Designing a minibinder for the chi subunit of DNA polymerase III

A tryptophan, with its broad aromatic rings, stands out on a helix of the target, the chi subunit of bacterial DNA polymerase III. The site around it includes a helical tyrosine and loops of mixed hydrophobic and polar character.

Target sequence: MSQIDFHILDNKDNSSLLVYACRVARKAYNNGYRVYIRVENEQDMQQLDTLLWTFSELDFIPHASIATECGQEPVIIGMIEYTGDSNMVLINISTKMASNYSRYSRVIELISNDPGCKSAGRNRYRKYQQMNEKLNNHVVSVN

The 77-residue starting binder meets this site with two helices: NNNKTKREIRKEKMLAAVQKEARKVGVHFFELFVKLKEMKKNGDSKEDIKKVEDEIAVLKVIMDEFTKIIKAIKAML

All structures and binding effects here are computed, and none is a laboratory measurement. Each design is compared with the parent sequence, the best one so far. Residues belong to the binder unless marked as the target's.

Problem. What happens when Val27Glu in helix 1 is combined with Thr67Val in helix 2?

Solution. The design is expected to be a much weaker binder, and no reliable complex emerges. In the parent, Val27 rests against target Gln72 and Glu73, while Thr67 hydrogen-bonds to the backbone of target Phe60. Glutamate may repel target Glu73, and valine lacks threonine's hydroxyl, so either replacement could be responsible.

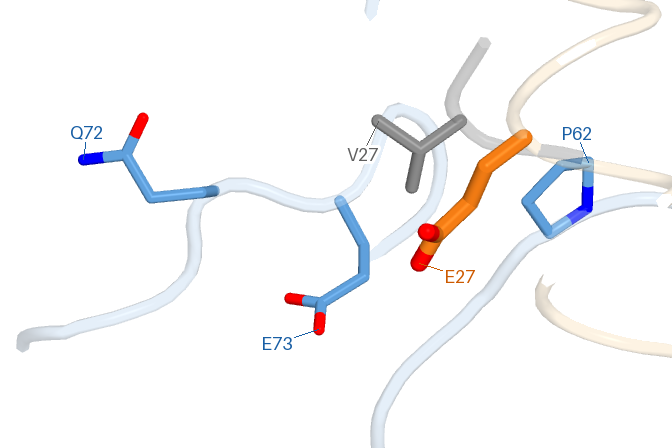
Val27Glu near target Pro62, Gln72 and Glu73, with the old side chain gray, the new one orange and target residues blue. Here and below, any dashes link polar atoms that lie close in one sampled model; the description keeps to bonds found in a majority of the models.

Problem. How does Ala22Val in helix 1 fare?

Solution. It is predicted to be strongly deleterious. Ala22 nestles against target Trp53 and Phe60, and with valine the binder cannot be placed convincingly. A branched side chain probably needs more room than these rings leave.

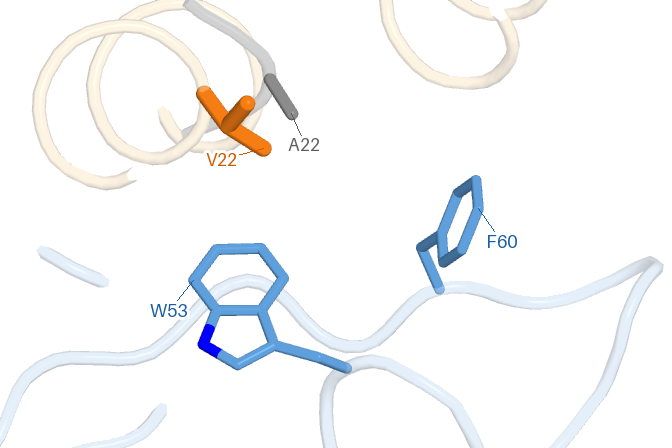
Ala22Val beside target Trp53 and Phe60.

Problem. What follows from Gly26Leu, one turn further along?

Solution. Far weaker binding is predicted, with no dependable bound structure. Gly26 only grazes target Pro62, but the helix may pass too close there to admit a large side chain.

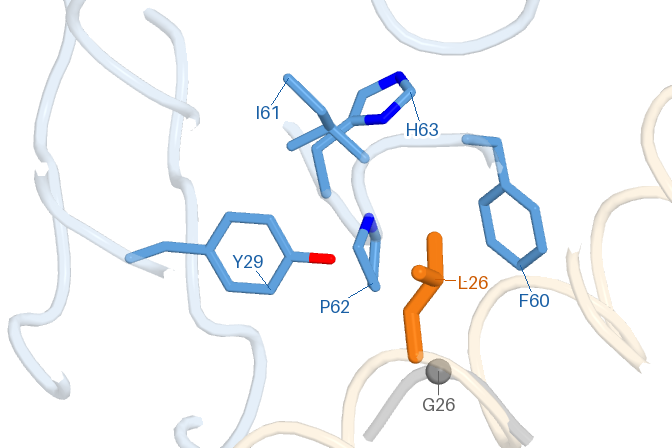
Gly26Leu laid onto the parent's pose, near target Tyr29, Phe60 and Pro62.

Problem. What does Val27Asn do in helix 1?

Solution. This design is expected to be a weaker binder. Asparagine still lies against target Gln72 and Glu73, though Lys71 loses its hydrogen bond to the backbone of target Thr54. The local contacts explain little; a nonpolar side chain may simply be easier to bury here.

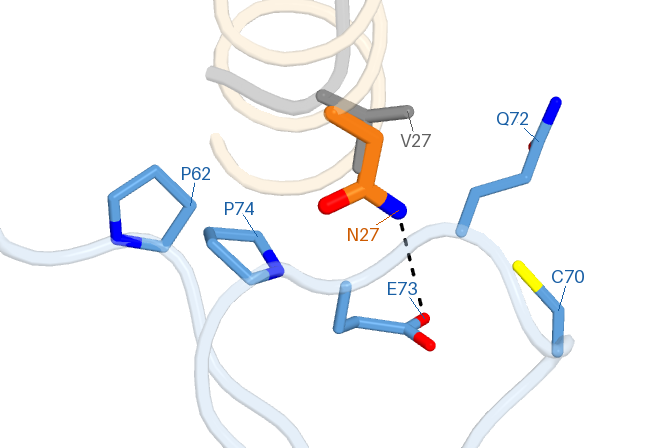
Val27Asn near target Gln72, Glu73 and Pro74.

Problem. How does Gln19Lys in helix 1 compare with the parent?

Solution. It is predicted to be neutral. Both side chains lean on target Trp53, plausibly through their methylene groups. The bond from Lys71 to target Thr54 disappears here too, suggesting that this loss alone costs little.

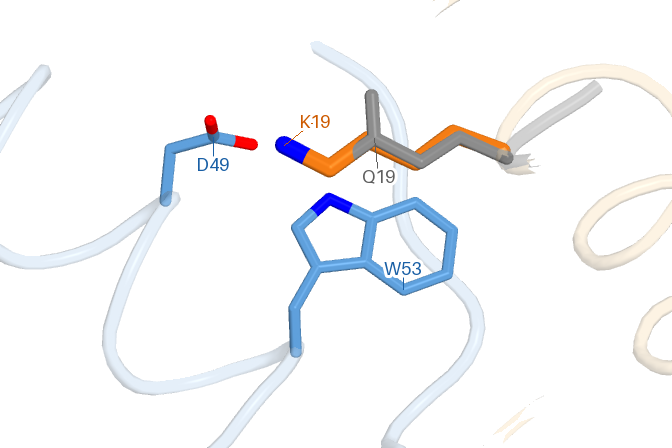
Gln19Lys with target Asp49 and Trp53.

Problem. What comes of pairing Lys37Arg in helix 1 with Asp64Ala in helix 2?

Solution. The pair is predicted to be beneficial and enters the parent sequence. Arginine keeps lysine's hydrogen bond to the backbone of target Asn31, and residue 64 still just brushes target Leu58. These unchanged contacts do not explain the gain, and neither replacement can be credited alone.

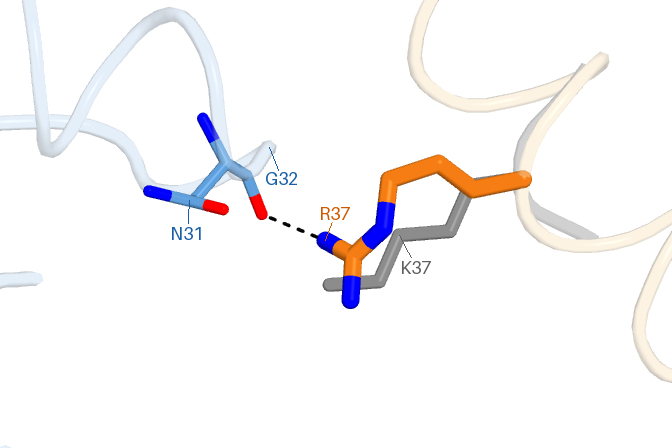
Lys37Arg beside target Asn31 and Gly32.

Problem. How do Gly26Trp in helix 1 and Ala64Glu in helix 2 affect this parent?

Solution. A much weaker binder is expected. Tryptophan reaches target Pro62, Glu73 and Pro74, while Glu64 finds no lasting partner. Arg23 gains a salt bridge to target Glu73 but loses its bond to the backbone of target His63, and Phe29 and Phe33 part from target Tyr29 and Asn30. The bulky ring may be wedging helix 1 away.

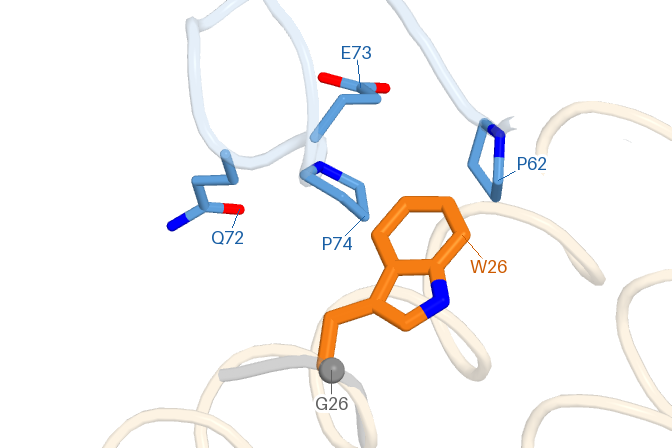
Gly26Trp near target Pro62, Glu73 and Pro74, with the old binder laid onto the new pose.

Problem. What is the effect of Thr67Ile in helix 2?

Solution. It is predicted to be highly deleterious. Isoleucine touches target Leu58, Asp59 and Phe60, but threonine's hydrogen bond to that loop is gone, as is the bond from Lys71 to target Thr54. The loop's backbone seems to need a polar partner, which also fits the design containing Thr67Val.

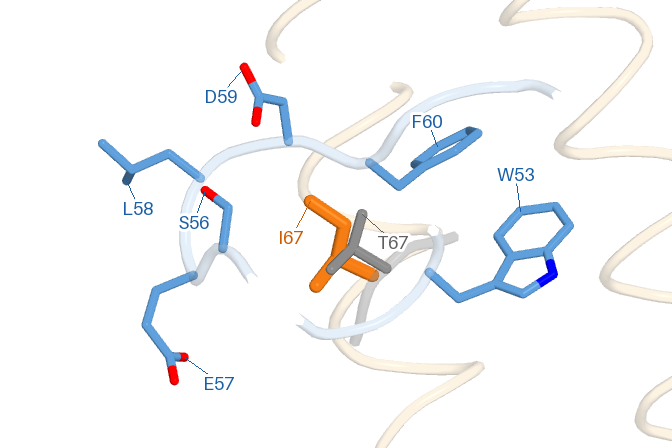
Thr67Ile against target Leu58, Asp59 and Phe60.

Problem. Where does Ile70Ala in helix 2 leave the design?

Solution. Binding is expected to be far weaker. Ile70 sits against target Trp53, whereas alanine makes no sustained contact. Thr67 also loses its bond to target Phe60, and Lys74 leaves target Thr54, so isoleucine's hydrophobic bulk probably anchors this stretch of helix.

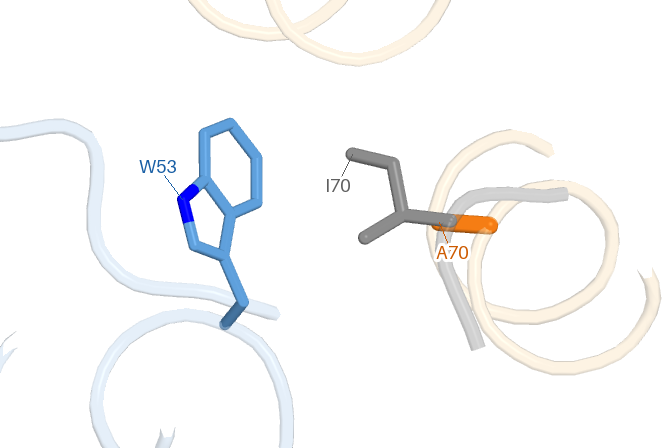
Ile70Ala opposite target Trp53.

Problem. What do Lys11Leu and Glu31Lys, both in helix 1, do together?

Solution. They are expected to give a stronger binder, and both are carried forward. Residue 11 stays off the interface. Lys31 settles against target Gln72, which glutamate only skimmed, and Lys74 gains packing and a hydrogen bond with target Thr50. Removing an acid near the loop bearing target Glu73 may help, but the two effects cannot be separated.

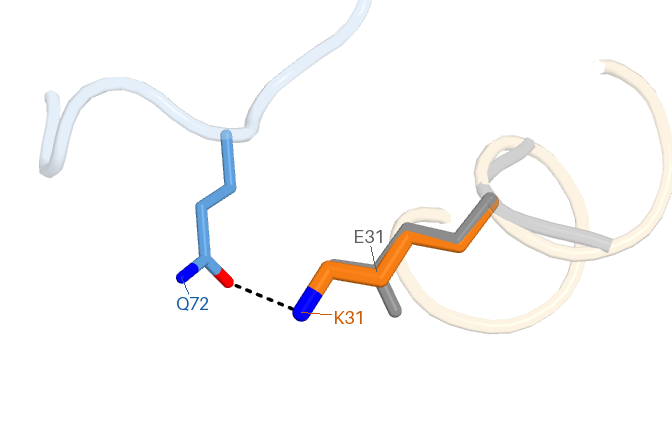
Glu31Lys next to target Gln72.

Problem. How does the design respond to Ala22Arg with Phe33Ala in helix 1?

Solution. The combination is predicted to be severely deleterious. Arg22 bonds to the backbone of target Phe60 but gives up alanine's contact with target Trp53, and Ala33 loses phenylalanine's packing against target Asn30. The binder shifts, separating Gln19 from target Trp53 and Arg23 from target His63. Crowding at position 22 would agree with Ala22Val, though the missing ring may also matter.

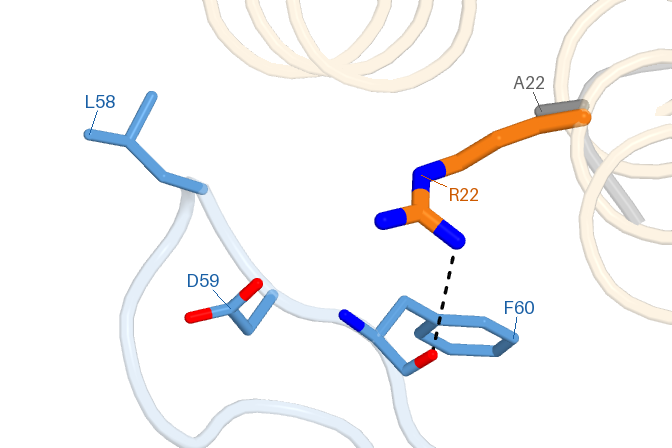
Ala22Arg near target Leu58, Asp59 and Phe60, with the old binder laid onto the new pose.

Problem. What results from Phe29Asp in helix 1?

Solution. The replacement is predicted to be beneficial and joins the parent sequence. Phenylalanine only rested against target Tyr29; aspartate keeps that contact and adds a hydrogen bond. The same tyrosine now bonds to the backbones of Gly26 and Phe30 and touches Phe33. A smaller, polar neighbor apparently lets it settle against the helix.

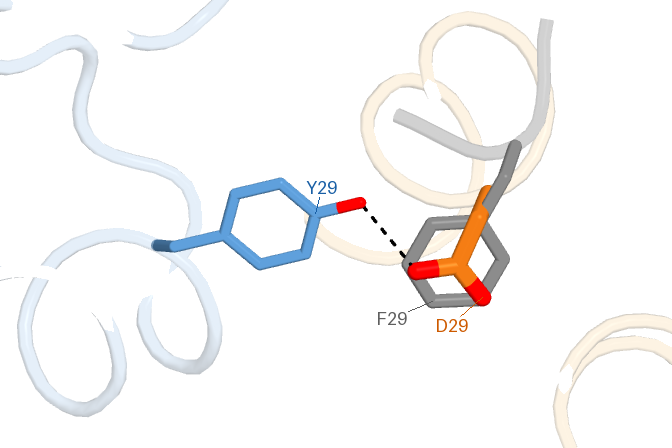
Phe29Asp with target Tyr29.

Problem. How do Arg37Met in helix 1 and Ile70Phe in helix 2 perform?

Solution. A weaker binder is expected. In the current parent, Arg37 hydrogen-bonds to target Tyr33 and Asn87 and the backbone of target Gly32; methionine merely touches target Asn31. The backbone bonds to target Tyr29 also vanish. Phe70 retains target Trp53 and adds target Thr54, so the lost polar contacts are the likelier cause, although neither replacement is tested alone.

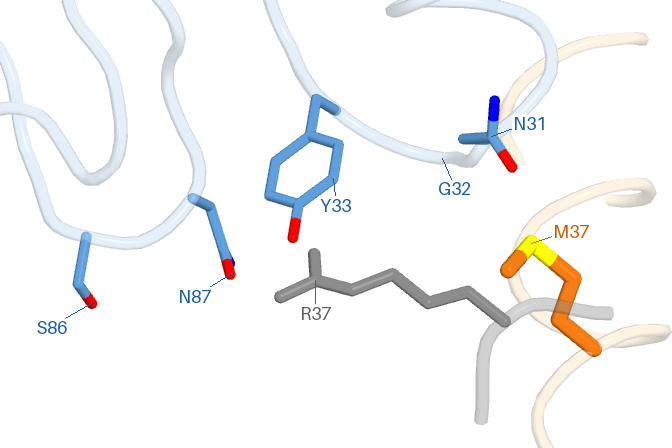
Arg37Met near target Asn31, Gly32, Tyr33 and Asn87.

Problem. What if Gly26Trp in helix 1 accompanies Lys74Asn in helix 2?

Solution. The pair is predicted to be strongly deleterious and yields no trustworthy complex. In the parent, Gly26 bonds through its backbone to target Tyr29, and Lys74 contacts target Thr50 and Trp53. Bulk at position 26 is again suspect, and asparagine may also be too short to stand in for lysine.

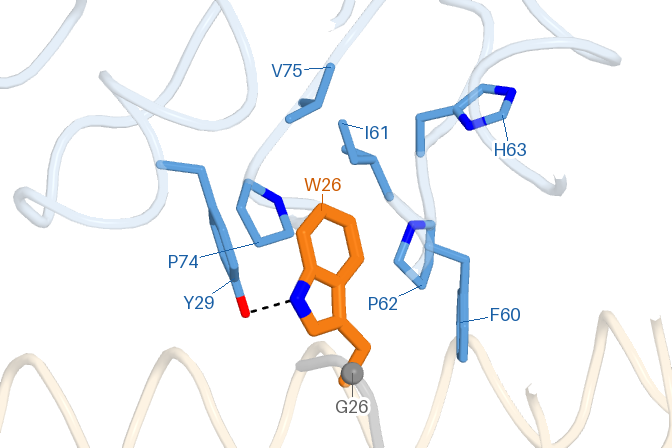
Gly26Trp among target Tyr29, Phe60, Pro62 and Pro74.

Problem. What does Gln19Tyr bring to helix 1?

Solution. Predicted binding is about the same, and the parent is kept. Tyrosine lies against target Trp53 as glutamine did, while Arg23 gains contact with that ring and Lys74 loses it. As with lysine, position 19 appears tolerant.

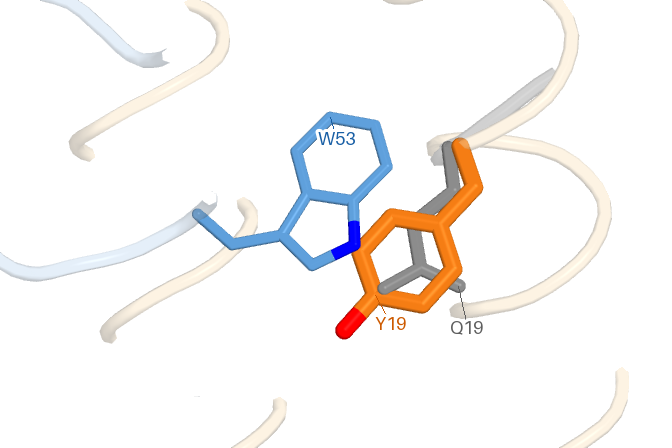
Gln19Tyr beside target Trp53.

Problem. How does a design with Lys31Gln and Arg37His in helix 1 fare?

Solution. It is expected to be a far weaker binder. Residue 31 hardly meets target Gln72 either way, but histidine keeps none of arginine's contacts with target Gly32, Tyr33 and Asn87. The backbone bonds to target Tyr29 are lost too. Histidine's shorter reach is a plausible cause, though losing the charge at position 31 may contribute.

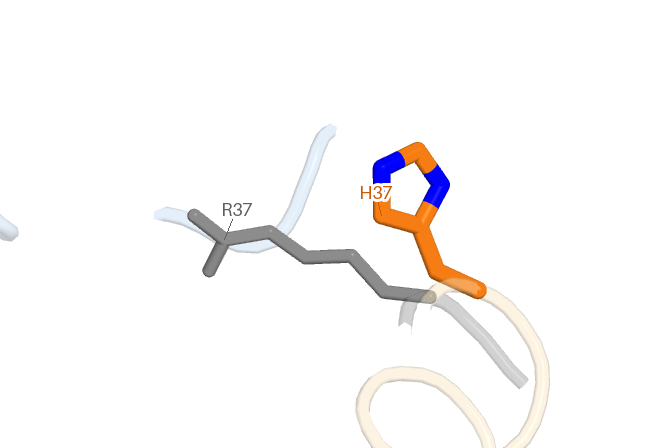
Arg37His, with the old binder laid onto the new pose.

The best design overall carries Lys11Leu, Phe29Asp, Glu31Lys, Lys37Arg and Asp64Ala. Its interface is modelled with confidence, and it is expected to be a much stronger binder than the starting design.

Final sequence: NNNKTKREIRLEKMLAAVQKEARKVGVHDFKLFVKLREMKKNGDSKEDIKKVEDEIAVLKVIMAEFTKIIKAIKAML

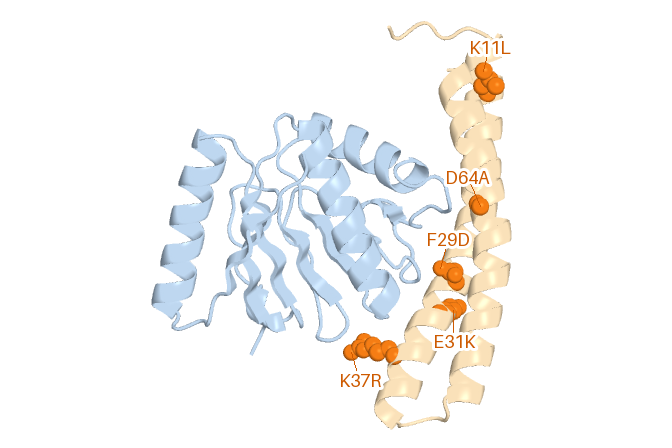
The final complex, with the target pale blue, the binder pale orange and side chains that differ from the start as orange spheres.

Against this target, the predictions favor small residues where helix 1 passes close, Ala22 and Gly26, and a substantial hydrophobic side chain such as Ile70 against target Trp53. They also favor well-placed hydrogen-bonding groups: Asp29 for target Tyr29, Thr67 for the backbone around target Asp59 and Phe60, and probably the long Arg37 for target Gly32, Tyr33 and Asn87. Arg23 and Phe30 share the interface but are untested, while position 19 accepts varied side chains. The changes to avoid are added bulk at 22 or 26, asparagine and possibly an acid in place of Val27, truncation at 70, and loss of hydrogen bonding at 67 or, less certainly, 37.